Engineer: What surface does the binder cover?

Analyst: A mostly helical face of a large polyvalent protein-associated domain-containing protein from candidate-phyla bacteria. Every structure and outcome here is computed, not measured.

Engineer: The target sequence is: MGQSTTQMITQAKHLYQSIGSVYCPAIKTVVVFNRYGYNHLIYDGHGHRRGEQNIKRRLHLLSTALTVVEKSKAVRKKDKATIRVNGKIRKVIYFEICLSLKTNHQKHDVTVVMRKFEIGQPHFYTVRSNYKSQNKTKKP

The starting 78-residue minibinder is: NKEREERRRRIEERMKAILKELIERAKNMSEKDIEEEARKIFSKFTDEERLVFLRLLFRQPENMDLFFIFLKVWTELQ

Predicted structure:
């Protein structure tokens, strides 16, 4: 179990890194898949590695997020905020995009949040899904 | 480096062709038969080819069941 999970994490890391950036029609620029989004796949908010089934579910959700980024044509919500990152105050813009998808005969709405600091390209921040299965543990 | 990029693209094109053919065959296969086919395919691939193939599966949400089968097979081949 532990060795299998470690190998899966290694390969998931390679796959995530290979995404690099993806053009997003909704915001008309590329979106970078960097470490801000990666850490949510593997680690919880306290730095502990997630269990294997949780990681698999999040990899599936990430695959769905790629589709949403590539195919969504409009920003559903745009918010400006000031947040604290590593002890520094930063101005950010959040972009929320959404797409309805079917997988395994279930329809669900997939929401991707992308974030942009004042300087730099927007990056993938988080993804969530809204369908009949329990989703309360997926809140950021 | 243009040579490295062209080689990568040729691998990707070959992997796309194999994947397209697999998806059609898989429509008439059980999960166990698909797993055995995945072993045959990945046994003949280099690690670079395996990573490209997994990436192609991963890029399409409808292929995630196949993605996890191939990922499992790769782990077992280690």
């Amino acid at each position: 179990m532990g060795q299998s999970t470690t190998q899966m994490i290694t390969q998931a890391k390679h796959l995530y890194q290979s995404i690099g950036s993806v053009y997003c029609p909704a915001i008309k620029t590329v979106v970078v898949f960097n470490r801000y989004g990666y850490n949510h796949l593997i680690y919880d908010g306290h730095g502990h590695r997630r269990g294997e089934q949780n990681i698999k579910r999040r990899l599936h959700l990430l695959s769905t997020a790629l589709t949403v980024v590539e195919k969504s044509k409009a920003v559903r919500k745009k918010d400006k905020a000031t947040i604290r990152v590593n002890g520094k105050i930063r101005k950010v813009i959040y972009f929320e995009i959404c797409l309805s998808l079917k997988t395994n005969h279930q329809k669900h709405d997939v929401t991707v949040v992308m974030r942009k600091f004042e300087i730099g390209q927007p990056h993938f921040y988080t993804v969530r899904s809204n369908y009949k299965s329990q989703n309360k543990t997926k809140k950021p | 480096n243009k040579e490295r990029e062209e080689r990568r693209r040729r691998i990707e094109e070959r992997m796309k062709a194999i994947l397209k053919e697999l998806i059609e065959r898989a429509k008439n296969m059980s999960e166990k038969d698909i797993e055995e086919e995945a072993r045959k395919i990945f046994s003949k691939f280099t690690d670079e080819e395996r990573l490209v193939f997994l990436r192609l599966l991963f890029r399409q949400p409808e292929n995630m069941d196949l993605f996890f089968i191939f990922l499992k097979v790769w782990t077992e081949l280690q």

How do they meet?

Analyst: The binder's third and fourth helices and their connecting loop lie against two target stretches, Gln7 to Ser18 and Lys56 to Glu70.

Engineer: Binder Leu71, in helix four, touches target Met8 and Gln11. Which way does p.Leu71Phe move binding?

Analyst: Upward, by prediction, so this becomes the working design. Phenylalanine keeps both contacts and adds Ala12, probably filling more space against the target helix.

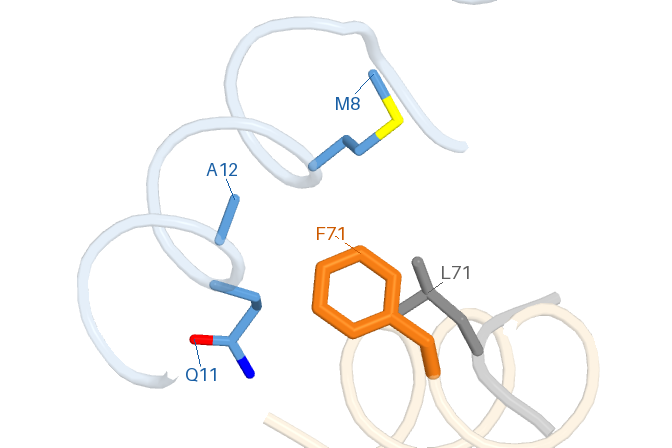
The p.Leu71Phe mutation beside target Met8, Gln11 and Ala12, with the old side chain gray, the new one orange and target residues blue. Each close-up shows one of several predicted models, with close polar atoms joined by dashes; a bond that most other predictions lack is treated as absent in the text.

Engineer: Binder Leu51 and Arg55, in helix three, both touch target Ser18. Would p.Leu51Val with p.Arg55Asp leave binding unaffected?

Analyst: No, predicted binding drops sharply, and the binder finds no reliable placement. Shorter side chains or the reversed charge could be responsible; the two mutations cannot be separated.

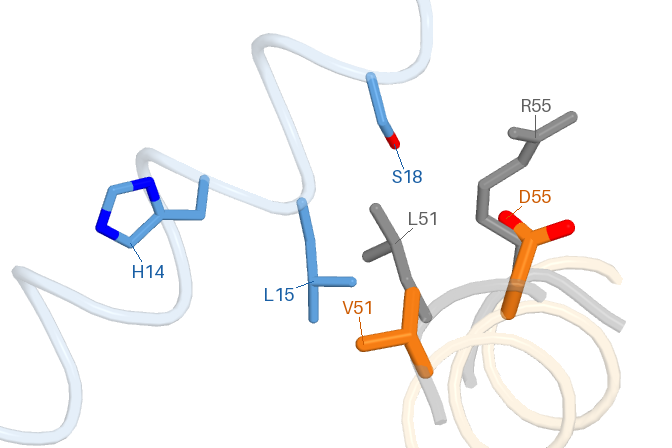
The p.Leu51Val and p.Arg55Asp mutations with target His14, Leu15 and Ser18.

Engineer: Binder Phe68, in helix four, rests against target Lys56 and Leu59. Does p.Phe68His strengthen binding?

Analyst: No, it is predicted to weaken. Histidine keeps Lys56 but loses Leu59, suggesting that a smaller, more polar ring suits that leucine poorly.

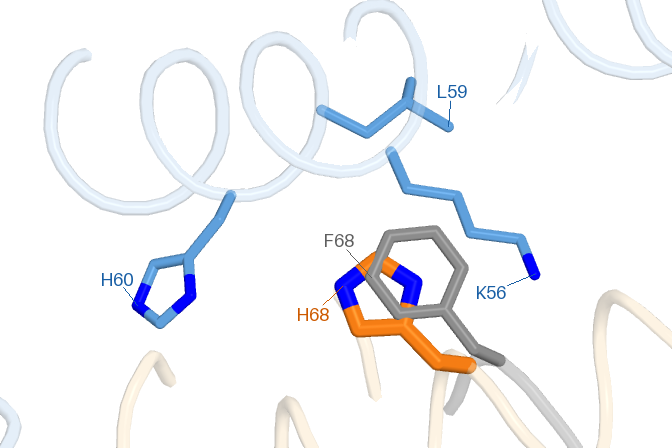
The p.Phe68His mutation with target Lys56, Leu59 and His60.

Engineer: Binder Phe58, in helix three, contacts target Leu15, Leu59, Leu62, Ser63 and Leu66, and its backbone hydrogen-bonds to Ser63. Does p.Phe58Arg enhance affinity?

Analyst: No, predicted affinity is greatly diminished, with no dependable binding arrangement. Burying a charge among leucines is probably too costly.

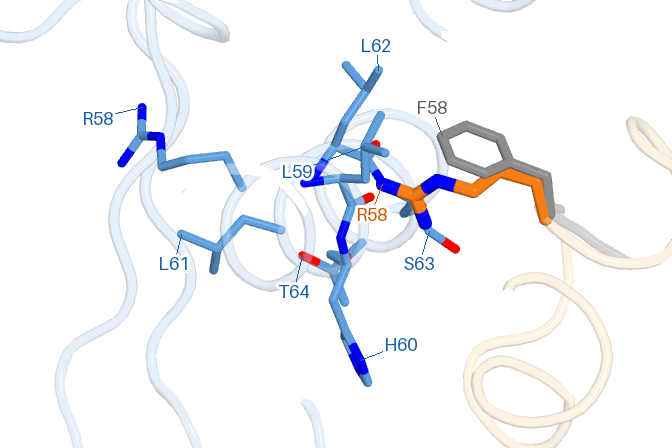
The p.Phe58Arg mutant laid onto the earlier design's pose, near target Leu59, Leu62 and Ser63.

Engineer: Binder Glu76, late in helix four, has no lasting target contact. What direction does p.Glu76His take?

Analyst: Neither, as predicted binding barely changes, and the working design stays. Histidine also makes no lasting contact, which likely explains it, although binder Trp74 loses target His14.

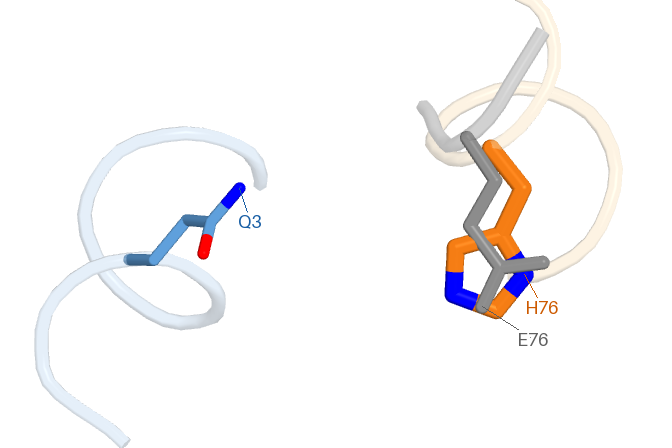
The p.Glu76His mutation with target Gln3.

Engineer: Back to binder Phe58, among the target leucines. Is binding indifferent to p.Phe58Gln?

Analyst: No, it falls steeply in the prediction, again without a trustworthy placement. Glutamine is neutral, so even uncharged polar groups seem unwelcome here.

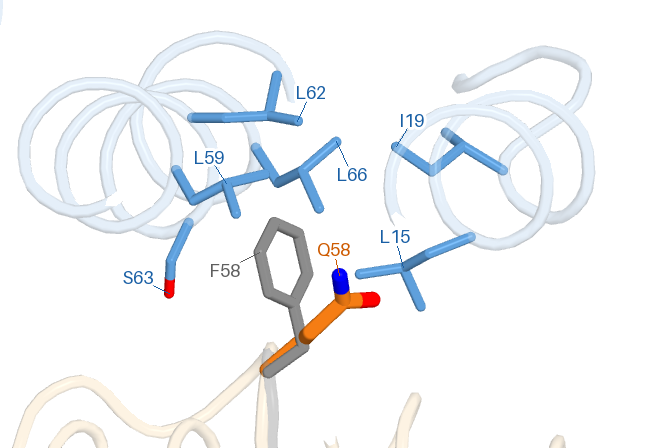
The p.Phe58Gln mutant laid onto the earlier design's pose, near target Leu15, Leu59, Leu62 and Leu66.

Engineer: Binder Asp47 and Leu54, in helix three, make no persistent target contacts. Do p.Asp47Ser and p.Leu54Met together strengthen binding?

Analyst: Yes, greatly, by prediction, and both join the working design. Ser47 stays off the target and Met54 only grazes Leu15. Elsewhere, binder Arg59 gains target Leu66, binder Pro61 gains Ser63, and binder Trp74 trades His14 for Leu15. The binder may seat better, but these contacts hardly explain so large a gain, and neither mutation can be credited alone.

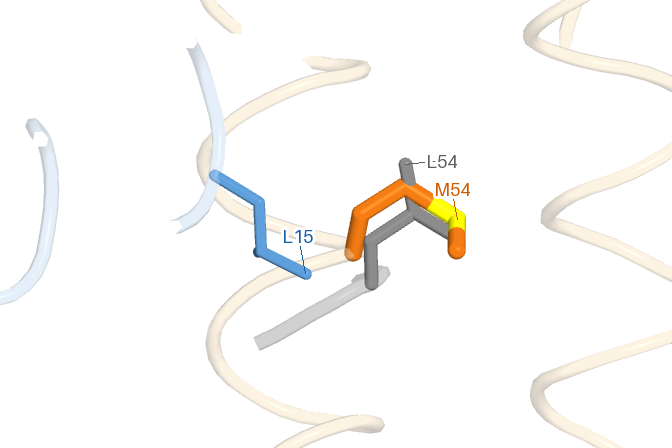
The p.Leu54Met mutation with target Leu15.

Engineer: Binder Leu51 now touches target His14 and Ser18, Phe58 sits among the leucines, and loop residue Pro61 meets Ser63 and Thr64. Is affinity enhanced by p.Leu51Phe, p.Phe58Gln and p.Pro61Gln?

Analyst: No, computed affinity is far lower, and no convincing complex forms. Gln58 was already damaging alone, so this says little about the other mutations.

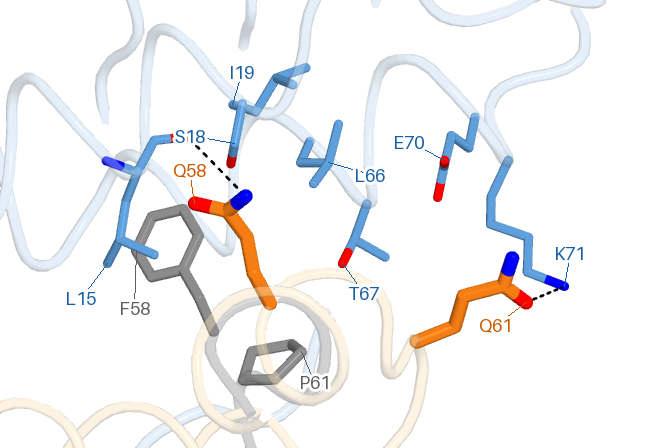
The p.Phe58Gln and p.Pro61Gln mutations, with target residues including Leu15, Leu66 and Thr67.

Engineer: Take p.Leu51Gln, p.Met64Lys and p.Phe71Tyr. Binder Leu51 touches target His14 and Ser18; Met64, in helix four, touches His60 and Ser63; and Phe71 touches Met8, Gln11, Ala12 and Leu59. Where does binding go?

Analyst: Downward, in the prediction. Tyr71 hydrogen-bonds to the backbone of target Met8 and Ala12, but Gln51 loses Ser18 and Lys64 swaps Ser63 for Asn104. Binder Phe58 loses its hydrogen bond, and Phe68 shifts from Leu59 to His60. The new bonds apparently cannot offset the disturbed fit, though no single culprit emerges.

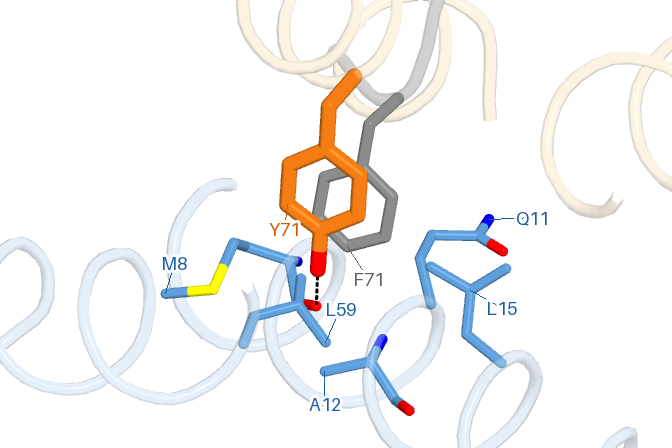
The p.Phe71Tyr mutation with target Met8, Gln11, Ala12, Leu15 and Leu59.

Engineer: With binder Leu51 against target His14 and Ser18, and Pro61 against Ser63 and Thr64, would p.Leu51Gln plus p.Pro61Gly leave binding unchanged?

Analyst: No, a large drop is predicted. Gln51 only brushes its partners, Gly61 scarcely reaches Ser63, and the hydrogen bond from binder Phe58 disappears. Lost hydrophobic surface and a floppier loop may both contribute.

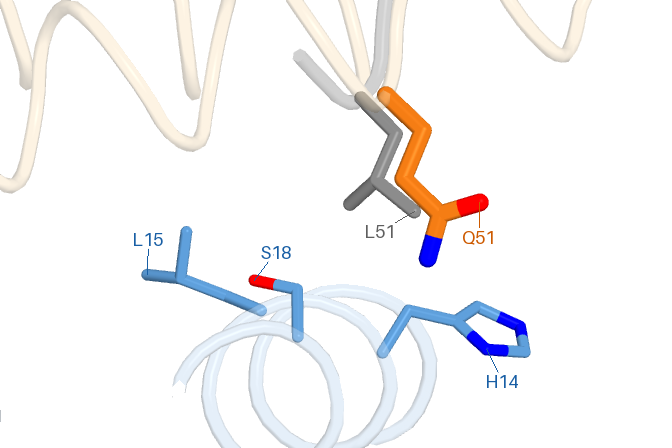
The p.Leu51Gln mutation with target His14, Leu15 and Ser18.

Engineer: Along helix four, binder Met64 meets target His60 and Ser63, Phe68 meets Lys56 and Leu59, and Phe71 covers Met8, Gln11, Ala12 and Leu59. Do p.Met64Leu, p.Phe68Tyr and p.Phe71Ile strengthen binding?

Analyst: No, modelled binding gets much weaker, and the binder's position becomes uncertain. These substitutions look conservative, but reshaping three neighbors at once may spoil the helix's fit.

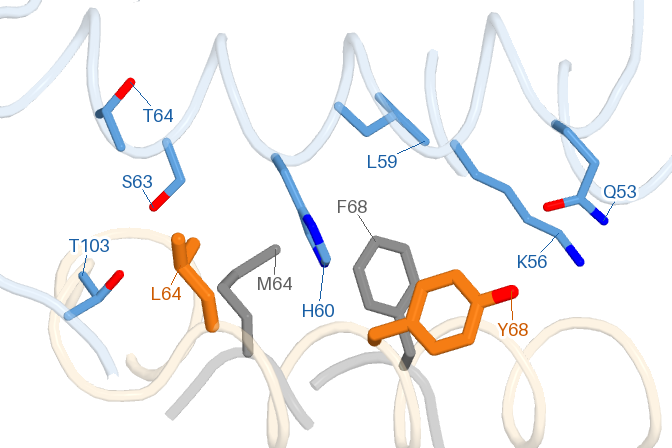
The p.Met64Leu and p.Phe68Tyr mutations, with target residues including Lys56, Leu59, His60 and Ser63.

Engineer: Binder Phe58 occupies the leucine patch, and Phe68 lies on target Lys56 and Leu59. Does the p.Phe58Asn, p.Phe68Met mutant have higher affinity?

Analyst: No, much lower is predicted. Asn58 retains only Leu15 and Ser63, while Met68 just skims Lys56. Both leave target Leu59, and the lost hydrophobic coverage is the likely cost.

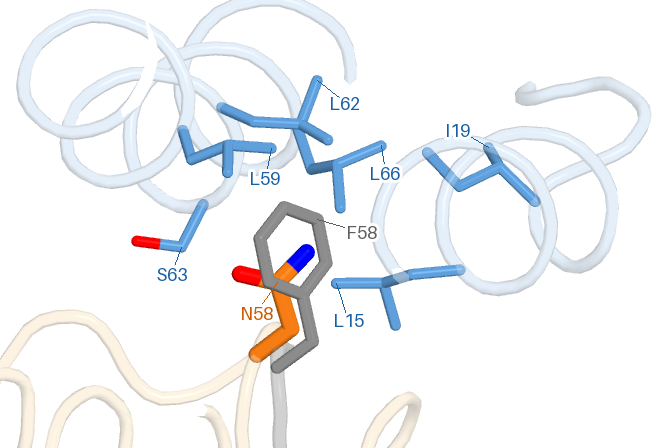
The p.Phe58Asn mutation, with target residues including Leu15, Leu59, Leu62 and Leu66.

Engineer: Binder Arg55 touches target Ser18, loop residue Gln60 grazes Ser63, and Phe68 contacts Lys56 and Leu59. Which way do p.Arg55Ile, p.Gln60His and p.Phe68Val send binding?

Analyst: Far downward, by prediction. Ile55 keeps Ser18, the new histidine makes no lasting contact, and Val68 reaches only target His60. Binder Phe58 trades Leu59 for Ile19, and Pro61 loses Ser63. Uncovering Leu59 may again matter, though the mutations are confounded.

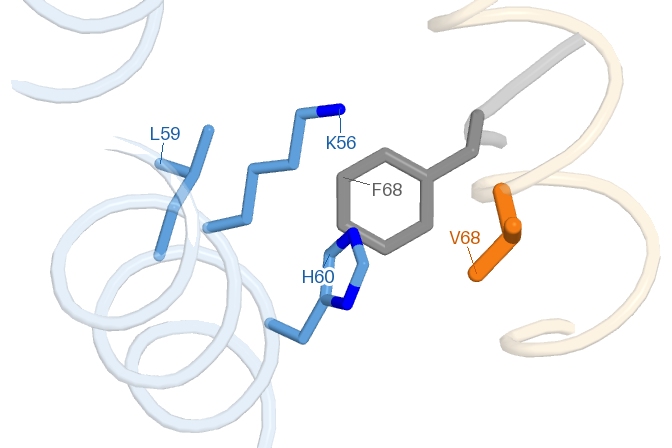
The p.Phe68Val mutation with target Lys56, Leu59 and His60.

Engineer: Binder Phe67, in helix four, touches only target Leu15. Would p.Phe67Leu leave binding unaffected?

Analyst: No, predicted binding drops. Leucine loses that contact, probably for lack of reach. New contacts elsewhere, including a salt bridge from binder Asp65 to target Lys56, apparently do not compensate.

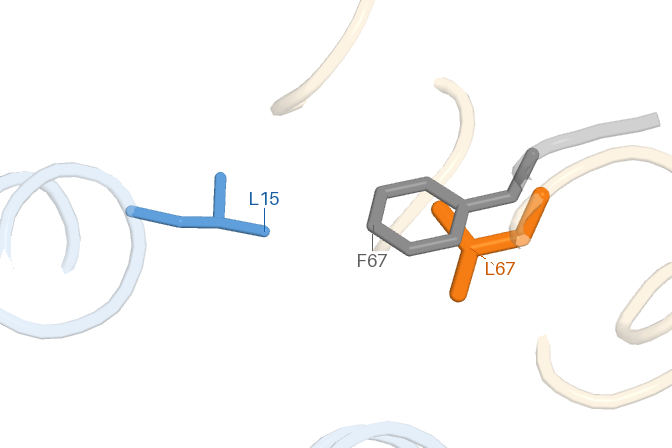
The p.Phe67Leu mutation with target Leu15.

Engineer: Binder Thr75, near the end of helix four, touches target Gln7. Does p.Thr75Glu strengthen binding?

Analyst: No, it is predicted to weaken greatly. Glutamate adds Met8 and Gln11 and hydrogen-bonds to the Met8 backbone, while binder Phe71 loses target Leu59. A partly buried charge may cost more than the added contacts repay.

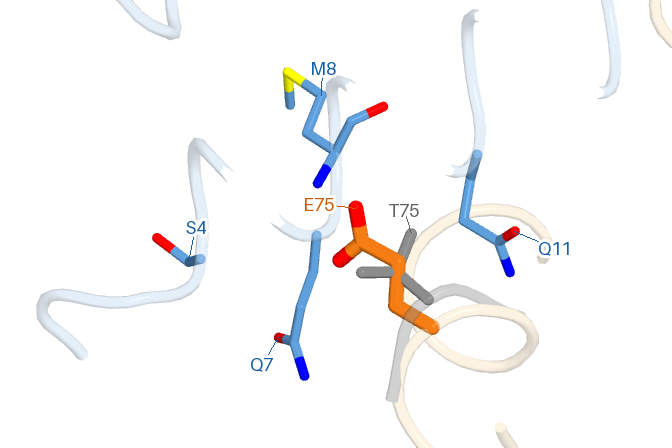
The p.Thr75Glu mutation with target Ser4, Gln7, Met8 and Gln11.

Engineer: Binder Leu56, in helix three, has no regular target contact, Phe58 fills the leucine patch, and Thr75 touches Gln7. Do p.Leu56Asn, p.Phe58Leu and p.Thr75Val enhance affinity?

Analyst: Yes, predicted affinity is enhanced, and all three are kept. Asn56 stays off the target. Leu58 preserves the hydrogen bond and every contact except Leu59, which binder Phe67 picks up. Val75 reaches Gln3, Gln7, Met8 and Gln11. Binder Leu51 gains Leu15 and Arg55 hydrogen-bonds to the Ser18 backbone, though binder Arg59 loses Leu66. Broader nonpolar packing plausibly helps, but no mutation is isolated.

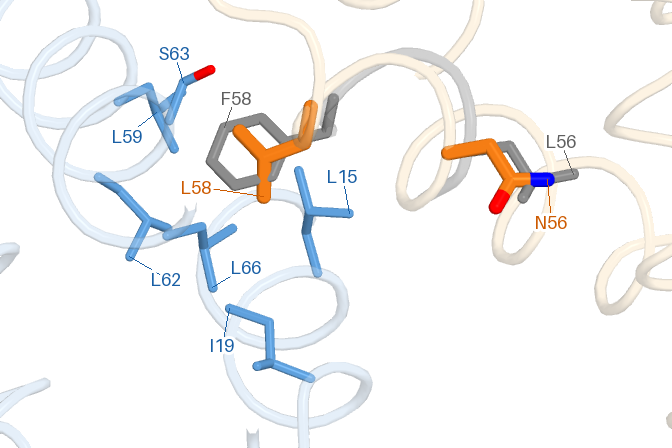
The p.Phe58Leu and p.Leu56Asn mutations, with target residues including Leu15, Leu59, Leu62, Ser63 and Leu66.

Engineer: Which design comes out best overall?

Analyst: That one, carrying p.Asp47Ser, p.Leu54Met, p.Leu56Asn, p.Phe58Leu, p.Leu71Phe and p.Thr75Val. It is predicted to bind far better than the start, with a confidently modelled interface.

Its sequence is: NKEREERRRRIEERMKAILKELIERAKNMSEKDIEEEARKIFSKFTSEERLVFMRNLLRQPENMDLFFIFFKVWVELQ

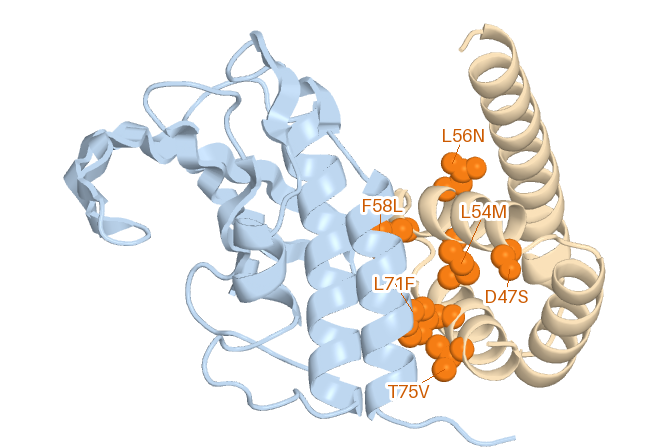
The final complex, with the target pale blue, the binder pale orange and side chains that differ from the start as orange spheres.

Engineer: So what does this target want from a binder?

Analyst: The predictions favor hydrophobic coverage of its leucines. Binder position 58 takes leucine or phenylalanine against target Leu15, Leu62 and Leu66, with a backbone hydrogen bond to Ser63. Phenylalanines at binder 67, 68 and 71 cover target Leu15, Leu59 and the Met8 to Ala12 stretch, each outperforming a smaller residue in a single comparison.

Around that core, the favored design has Leu51, Arg55, Pro61, Met64, Trp74 and Val75, plus Ser47, Met54 and Asn56 with little or no direct contact, though their individual contributions are unresolved. The predictions argue against polar or charged side chains at binder 58, glutamate at 75, and trading hydrophobic fit for extra hydrogen bonds or salt bridges.